# Tuning a helical minibinder against a PLAT domain protein

The target was a PLAT domain-containing protein from a Rikenellaceae bacterium, with a binding site spread across beta strands and neighboring loops.

Target sequence: MAETALYTISLTTDFEEWSRYNVFMMGSCRDVDGTSSDFVHLISKGSTDGNSFAPSTAAHRHLQLATPECAAFDLYIYVVANTLPSSRIIGQCPPFEVQLRICANGNEVYAKPHTVNQWGGATIYIEFPRK

Starting minibinder, 94 residues: SSLKKLEKLLKLLRSTIKETQDIMEDIFENQVQEVLEEADEESEEQVEELLSLLRRNYRRQISPLLAYKRRVERRLNRQRRRQRRRRRRRRRRR

Computed backbone of the complex, before any changes:
Amino acid sequence: MAETALYTISLTTDFEEWSRYNVFMMGSCRDVDGTSSDFVHLISKGSTDGNSFAPSTAAHRHLQLATPECAAFDLYIYVVANTLPSSRIIGQCPPFEVQLRICANGNEVYAKPHTVNQWGGATIYIEFPRK
Amino acid sequence: SSLKKLEKLLKLLRSTIKETQDIMEDIFENQVQEVLEEADEESEEQVEELLSLLRRNYRRQISPLLAYKRRVERRLNRQRRRQRRRRRRRRRRR
């Protein structure tokens, strides 16, 4: 049998102003023959008002995405500001961290912090199996 | 049901792209303008760096969202073609 896995993705952060960010997770699953088998996604908005600063929900601080069984999986994560930082001085708004954890069949295959620029956000791209 | 899942995802992607465009338009038209009006000469370089970063990030956000939408559209079109071909084969065998 071809090797397949169920992937689970977890993105977390304790950044106080996290509600200023929207997160898009865009995943594509492939079968053993390399053909597209499924799409998985998560869209999590930090604030529904756009320009308002609001406390982050628990769900927004602990983003979770899961795949069906697949032979290969690629994931694109966008962290996008929906509101400019409260300070307009770039040096007073240092990057912050989000924690990305990915498991395959319950086994951790990726765990790294990623930095997010407070104005520019972040992009993360990752594939499984790794090259 | 697979077709229905793809159609729901496509509808969601269209609204997500529109919402993201609206947010970026608001940032550029309203929030950045306020920063520029308050900037003194010494901070203009920092504001220009900020604008460049935001424009790059916008292009990066929209472009991959559009590419993902196109992948979903291609998959949906293939599923519709497969379904039409199966119906034709079943009718001909009857």
């Amino acid at each position: 049998m071809a090797e397949t896995a169920l992937y689970t993705i977890s993105l977390t952060t304790d950044f106080e102003e996290w509600s200023r960010y929207n997160v898009f997770m865009m995943g594509s699953c492939r079968d053993v023959d390399g053909t597209s088998s499924d799409f998985v996604h998560l869209i999590s908005k930090g604030s529904t008002d756009g320009n308002s600063f609001a406390p982050s929900t628990a769900a927004h601080r602990h983003l979770q995405l899961a795949t069906p069984e697949c032979a290969a999986f690629d994931l694109y994560i966008y962290v996008v500001a929906n509101t400019l930082p409260s300070s307009r001085i770039i040096g007073q708004c240092p990057p912050f961290e989000v924690q990305l954890r990915i498991c395959a069949n319950g086994n951790e295959v990726y765990a790294k912090p990623h930095t997010v620029n407070q104005w520019g956000g972040a992009t993360i791209y990752i594939e499984f199996p790794r090259k | 049901s697979s077709l229905k899942k793809l159609e729901k995802l496509l509808k969601l992607l269209r609204s997500t792209i529109k919402e993201t465009q609206d947010i970026m338009e608001d940032i550029f038209e309203n929030q950045v303008q306020e920063v520029l009006e308050e900037a003194d000469e010494e901070s203009e370089e920092q504001v220009e760096e900020l604008l460049s970063l935001l424009r790059r990030n916008y292009r990066r956000q929209i472009s991959p969202l559009l590419a993902y939408k196109r992948r979903v559209e291609r998959r949906l079109n293939r599923q519709r073609r497969r379904q039409r071909r199966r119906r034709r084969r079943r009718r001909r065998r009857r």

The target's strands offered hydrophobic and aromatic side chains, including Phe24, Met26, Phe39, Ile43 and Tyr78, while its loops added Leu84, Ile90 and Trp119. The binder laid two helices across this surface. All structures and binding changes described here were computed, not measured. Each mutant made substitutions in the binder, starting from the best design so far.

## 1. Pro64Ser

Against the starting design, Pro64Ser was predicted to give a better binder. Proline, in the second helix, had rested against target Tyr76 and Tyr78. Serine gave up Tyr76 but stayed against Tyr78 and hydrogen-bonded to it. That bond may have helped, as may removing a proline, which tends to distort helices. Ser64 was carried forward.

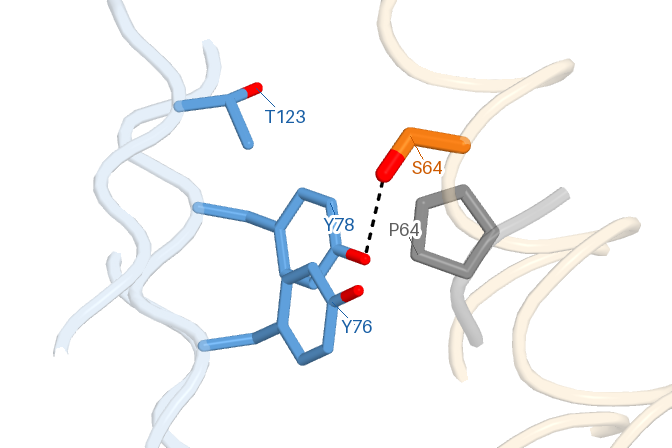
Pro64Ser with target Tyr76, Tyr78 and Thr123, showing the old side chain in gray, the new one in orange and target residues in blue. Here and below, any dashes link polar atoms that lie close in one sampled model; the text counts only contacts that most of the models share.

## 2. Leu12Phe

The Leu12Phe mutant was computed to bind less tightly than the best design so far. Leucine, in the first helix, had touched target Met26, His41 and Ile43. Phenylalanine lost Met26 and the binder shifted, suggesting that the ring fitted awkwardly. Leu12 stayed.

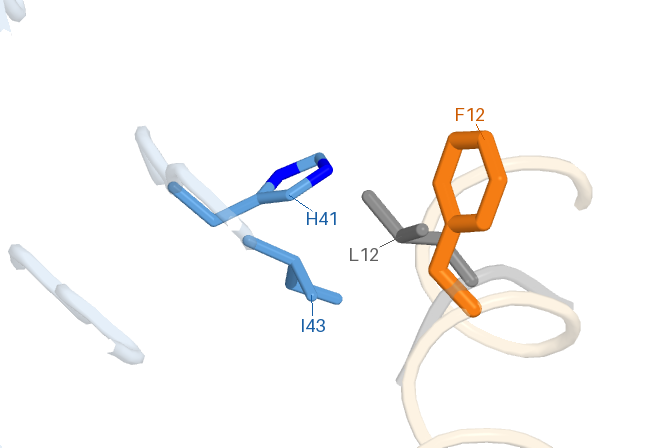
Leu12Phe with target His41 and Ile43, the old binder superimposed on the new pose.

## 3. Leu6Tyr

The modeled complex suggested that Leu6Tyr made little difference to binding. Either side chain reached from the first helix to target Phe39, so the larger ring found no new partner. Leu6 was retained.

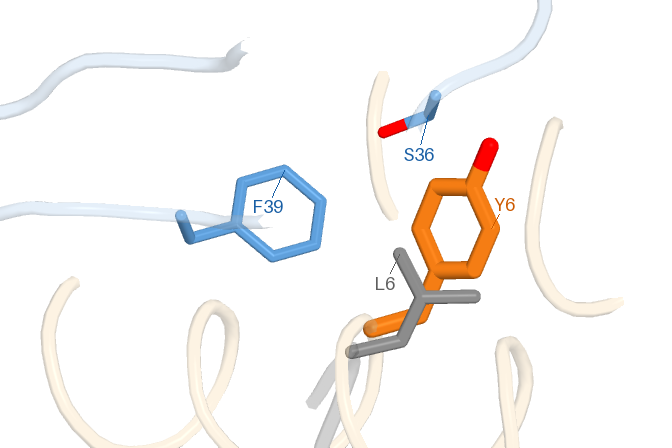
Leu6Tyr with target Ser36 and Phe39.

## 4. Glu49Tyr

The bottom line on Glu49Tyr was essentially unchanged predicted binding. Glutamate, in the second helix, had leaned on target Ile90, whereas tyrosine made no lasting contact. Binder Gln46 picked up Ile90, possibly compensating. Glu49 stayed.

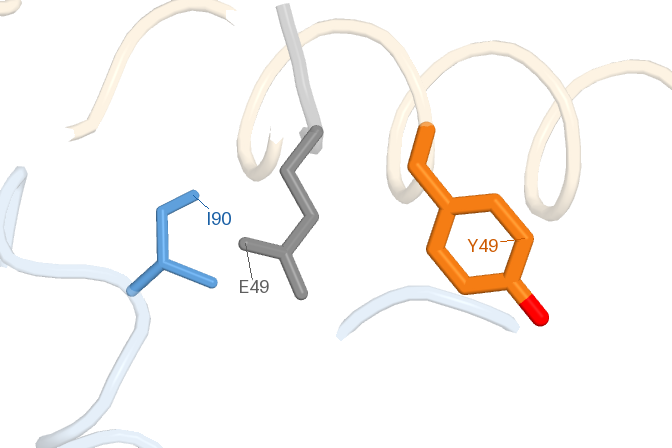
Glu49Tyr with target Ile90.

## 5. Val35Gln + Arg75Asn

Against the best design so far, Val35Gln + Arg75Asn was predicted to make a poorer binder. In the first helix, Gln35 kept valine's contact with target Arg88, hydrogen-bonded to it and reached Leu84. In the second, Arg75 had only grazed target Ser28 and Phe39, while Asn75 lay against Phe39 and bonded to the Ser36 backbone. These added contacts did not explain the decline, and neither substitution was tested alone. Both were dropped.

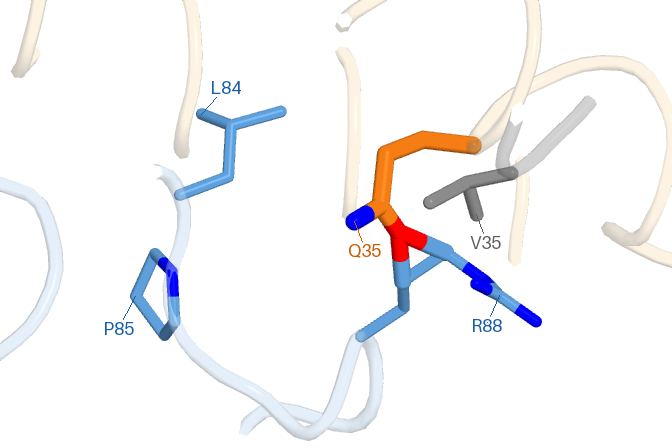
Val35Gln with target Leu84, Pro85 and Arg88.

## 6. Glu49Ile

The Glu49Ile mutant was expected to bind less tightly than the best design so far. Isoleucine lost the contact with target Ile90, but tyrosine had done so without penalty, leaving the difference unexplained. Glu49 again stayed.

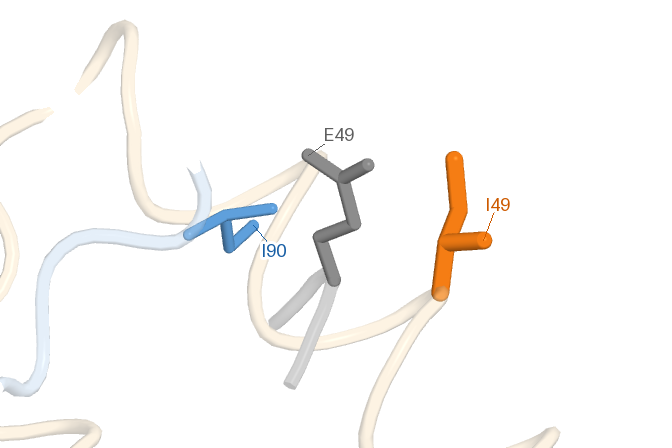
Glu49Ile with target Ile90.

## 7. Leu9Val

Modeling suggested that Leu9Val loosened binding. Leucine, in the first helix, had sat against target Phe39, while the shorter valine only brushed Phe39 and His41. Reach probably mattered, and valine is also less comfortable in a helix. Leu9 was kept.

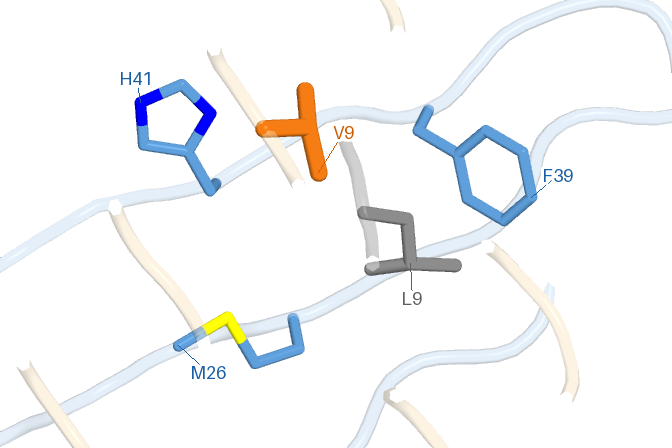
Leu9Val with target Met26, Phe39 and His41.

## 8. Leu65Phe

For Leu65Phe, the computed verdict was binding largely unaffected. Leucine, in the second helix, had touched target Tyr78, and phenylalanine added Phe24 and Met26. The wider hydrophobic contact brought no clear benefit, so Leu65 remained.

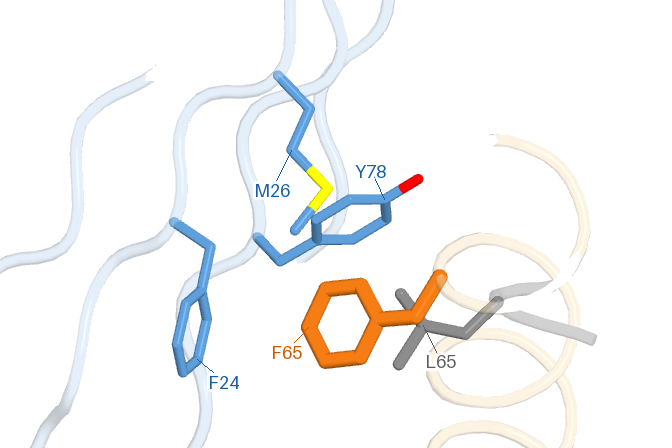
Leu65Phe with target Phe24, Met26 and Tyr78.

## 9. Ile23Asn

Ile23Asn was predicted to leave the binder about level with the best design so far. Isoleucine, in the first helix, had rested on target Asn82, whereas asparagine only skimmed Ala81 and Asn82. The binder shifted and its Leu51 met target Trp119, among other changes that perhaps offset the loss. Ile23 stayed.

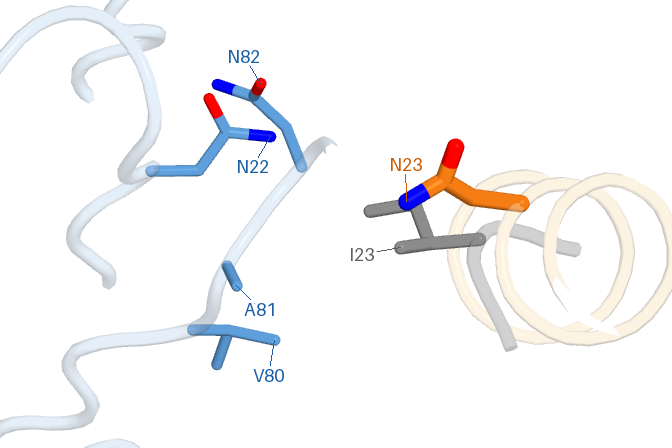
Ile23Asn with target Asn22, Val80, Ala81 and Asn82.

## 10. Leu12Ile + Ile23Leu

The Leu12Ile + Ile23Leu complex was modeled as looser than that of the best design so far. Ile12 kept target His41 but traded Met26 and Ile43 for Phe39. Leu23 kept target Asn82 and added Val80. Losing Met26 echoed Leu12Phe, although the effects of the paired substitutions could not be separated. Neither was kept.

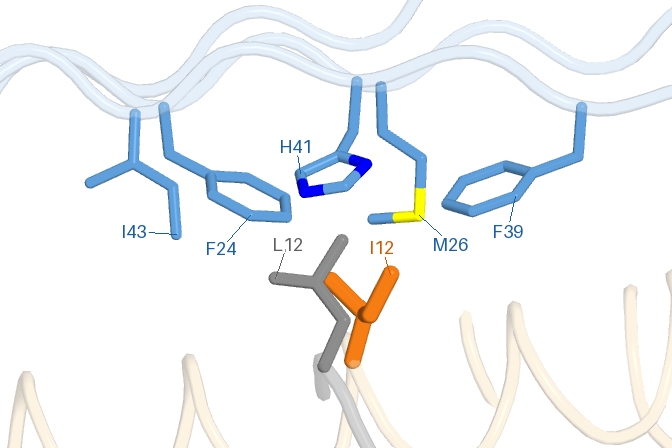
Leu12Ile with target Phe24, Met26, Phe39, His41 and Ile43.

## 11. Tyr68Lys

The modeled complex suggested that Tyr68Lys greatly weakened binding. Tyrosine, in the second helix, had lain against target Tyr76, and lysine touched Met26 instead. Replacing an aromatic ring with a flexible, charged chain probably suited this largely nonpolar patch badly. Tyr68 was retained.

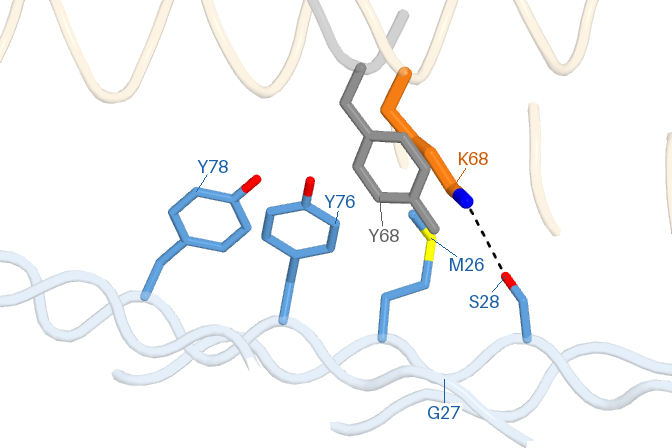
Tyr68Lys with target Met26, Gly27, Ser28, Tyr76 and Tyr78.

## 12. Glu49Asp + Arg71Ala

The upshot of Glu49Asp + Arg71Ala was little change in predicted binding. Shortening these second-helix side chains removed the Glu49 contact with target Ile90 and the Arg71 hydrogen bond to target Tyr76. Neither replacement found a steady partner, suggesting that those interactions were dispensable. The pair was not carried forward.

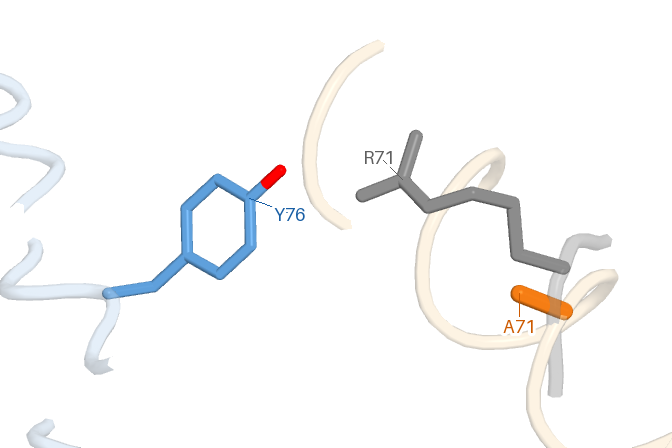
Arg71Ala with target Tyr76.

## 13. Ser1Met + Arg78Glu

Against the best design so far, Ser1Met + Arg78Glu was predicted to yield a better binder. Serine, at the binder's N-terminus, had made no lasting contact, but methionine reached target Asp38 and Phe39. Binder position 78, in the second helix, had no steady partner before or after. Methionine's new packing was a plausible explanation, though the charge reversal might also have contributed. Both were carried forward.

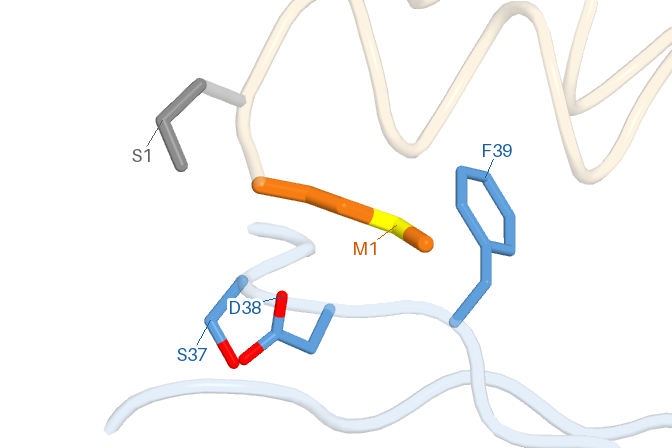
Ser1Met with target Ser37, Asp38 and Phe39, the old binder superimposed on the new pose.

## 14. Met1Ser + Ser64Pro

The Met1Ser + Ser64Pro mutant was computed to bind far less tightly than the best design so far. Ser1 let go of target Asp38 and Phe39, while Pro64 touched target Tyr76 in place of serine's packing and hydrogen bond with Tyr78. Binder Glu78 was still present, so the result supported the joint value of Met1 and Ser64 without dividing the credit. Both stayed.

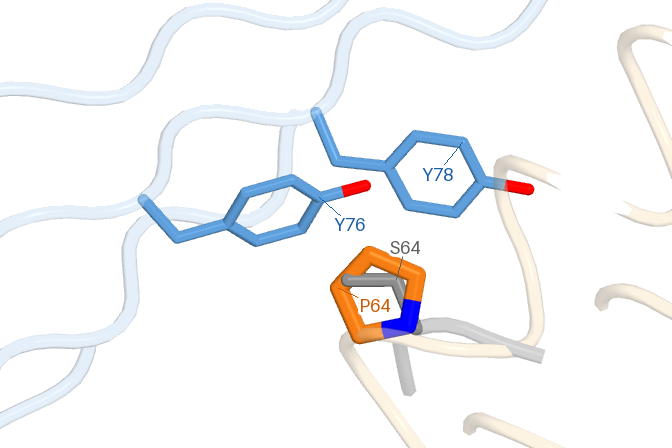
Ser64Pro with target Tyr76 and Tyr78.

## 15. Met1Tyr

Modeling suggested that Met1Tyr loosened binding. Tyrosine touched target Asp38 and Phe39 just as methionine had, so the contacts offered no explanation. A flexible nonpolar chain may simply have fitted better than a rigid ring. Met1 was kept.

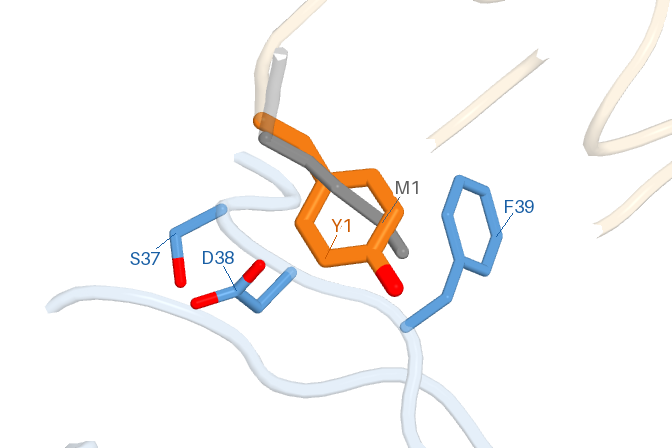
Met1Tyr with target Ser37, Asp38 and Phe39.

## 16. Gln61Ala

The bottom line on Gln61Ala was improved predicted binding. Glutamine, in the second helix, had hydrogen-bonded to target Thr123 and the backbones of Val79 and Ala122. Alanine gave up those bonds and nestled against target Phe24 and Tyr78.

The small side chain may have let the helix settle more snugly. Binder Val47 met target Ile90, binder Leu51 met target Trp119, and binder Asn57 bonded to the target's Gly120 backbone, although some first-helix contacts disappeared. Ala61 was carried forward.

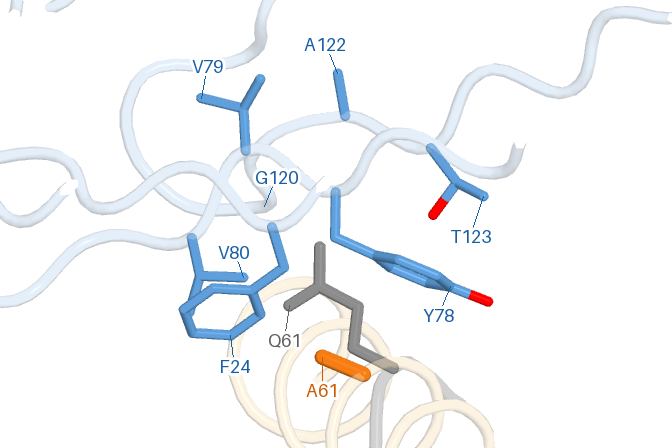
Gln61Ala with target Phe24, Tyr78, Val79, Val80, Gly120, Ala122 and Thr123.

## What this target wanted from a binder

The best design overall carried Ser1Met + Gln61Ala + Pro64Ser + Arg78Glu and was predicted to bind far better than the starting design.

Final sequence: MSLKKLEKLLKLLRSTIKETQDIMEDIFENQVQEVLEEADEESEEQVEELLSLLRRNYRRAISSLLAYKRRVERRLNEQRRRQRRRRRRRRRRR

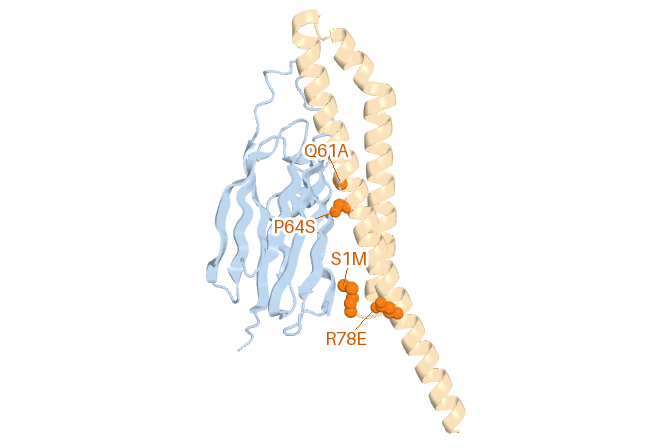
The final complex, with the target in pale blue, the binder in pale orange and side chains that differ from the start as orange spheres.

The predictions favored nonpolar side chains of fitting size along the target's strands. Around target Phe39, that meant a flexible methionine at binder position 1 and leucine at 9, with leucine or tyrosine acceptable at 6. Leucine was also preferred at 12, beside target Ile43.

On the second helix, they favored small residues facing target Tyr78: alanine at 61 for packing and serine at 64 for a hydrogen bond. Tyrosine was strongly preferred over lysine at 68. In the final model it touched target Met26, Gly27 and Phe39 and bonded to the Gly27 and Val40 backbones. Binder Leu50, Leu51 and Leu54 covered target Trp119, and binder Glu19 and Glu38 formed salt bridges with target Lys45 and Arg88, though none of these positions was varied.

The predictions argued against rings at binder positions 1 and 12, valine at 9, isoleucine at 49, proline at 64 and lysine at 68. Extra contacts alone did not reliably help, and giving up hydrogen bonds could pay when a smaller side chain appeared to fit better.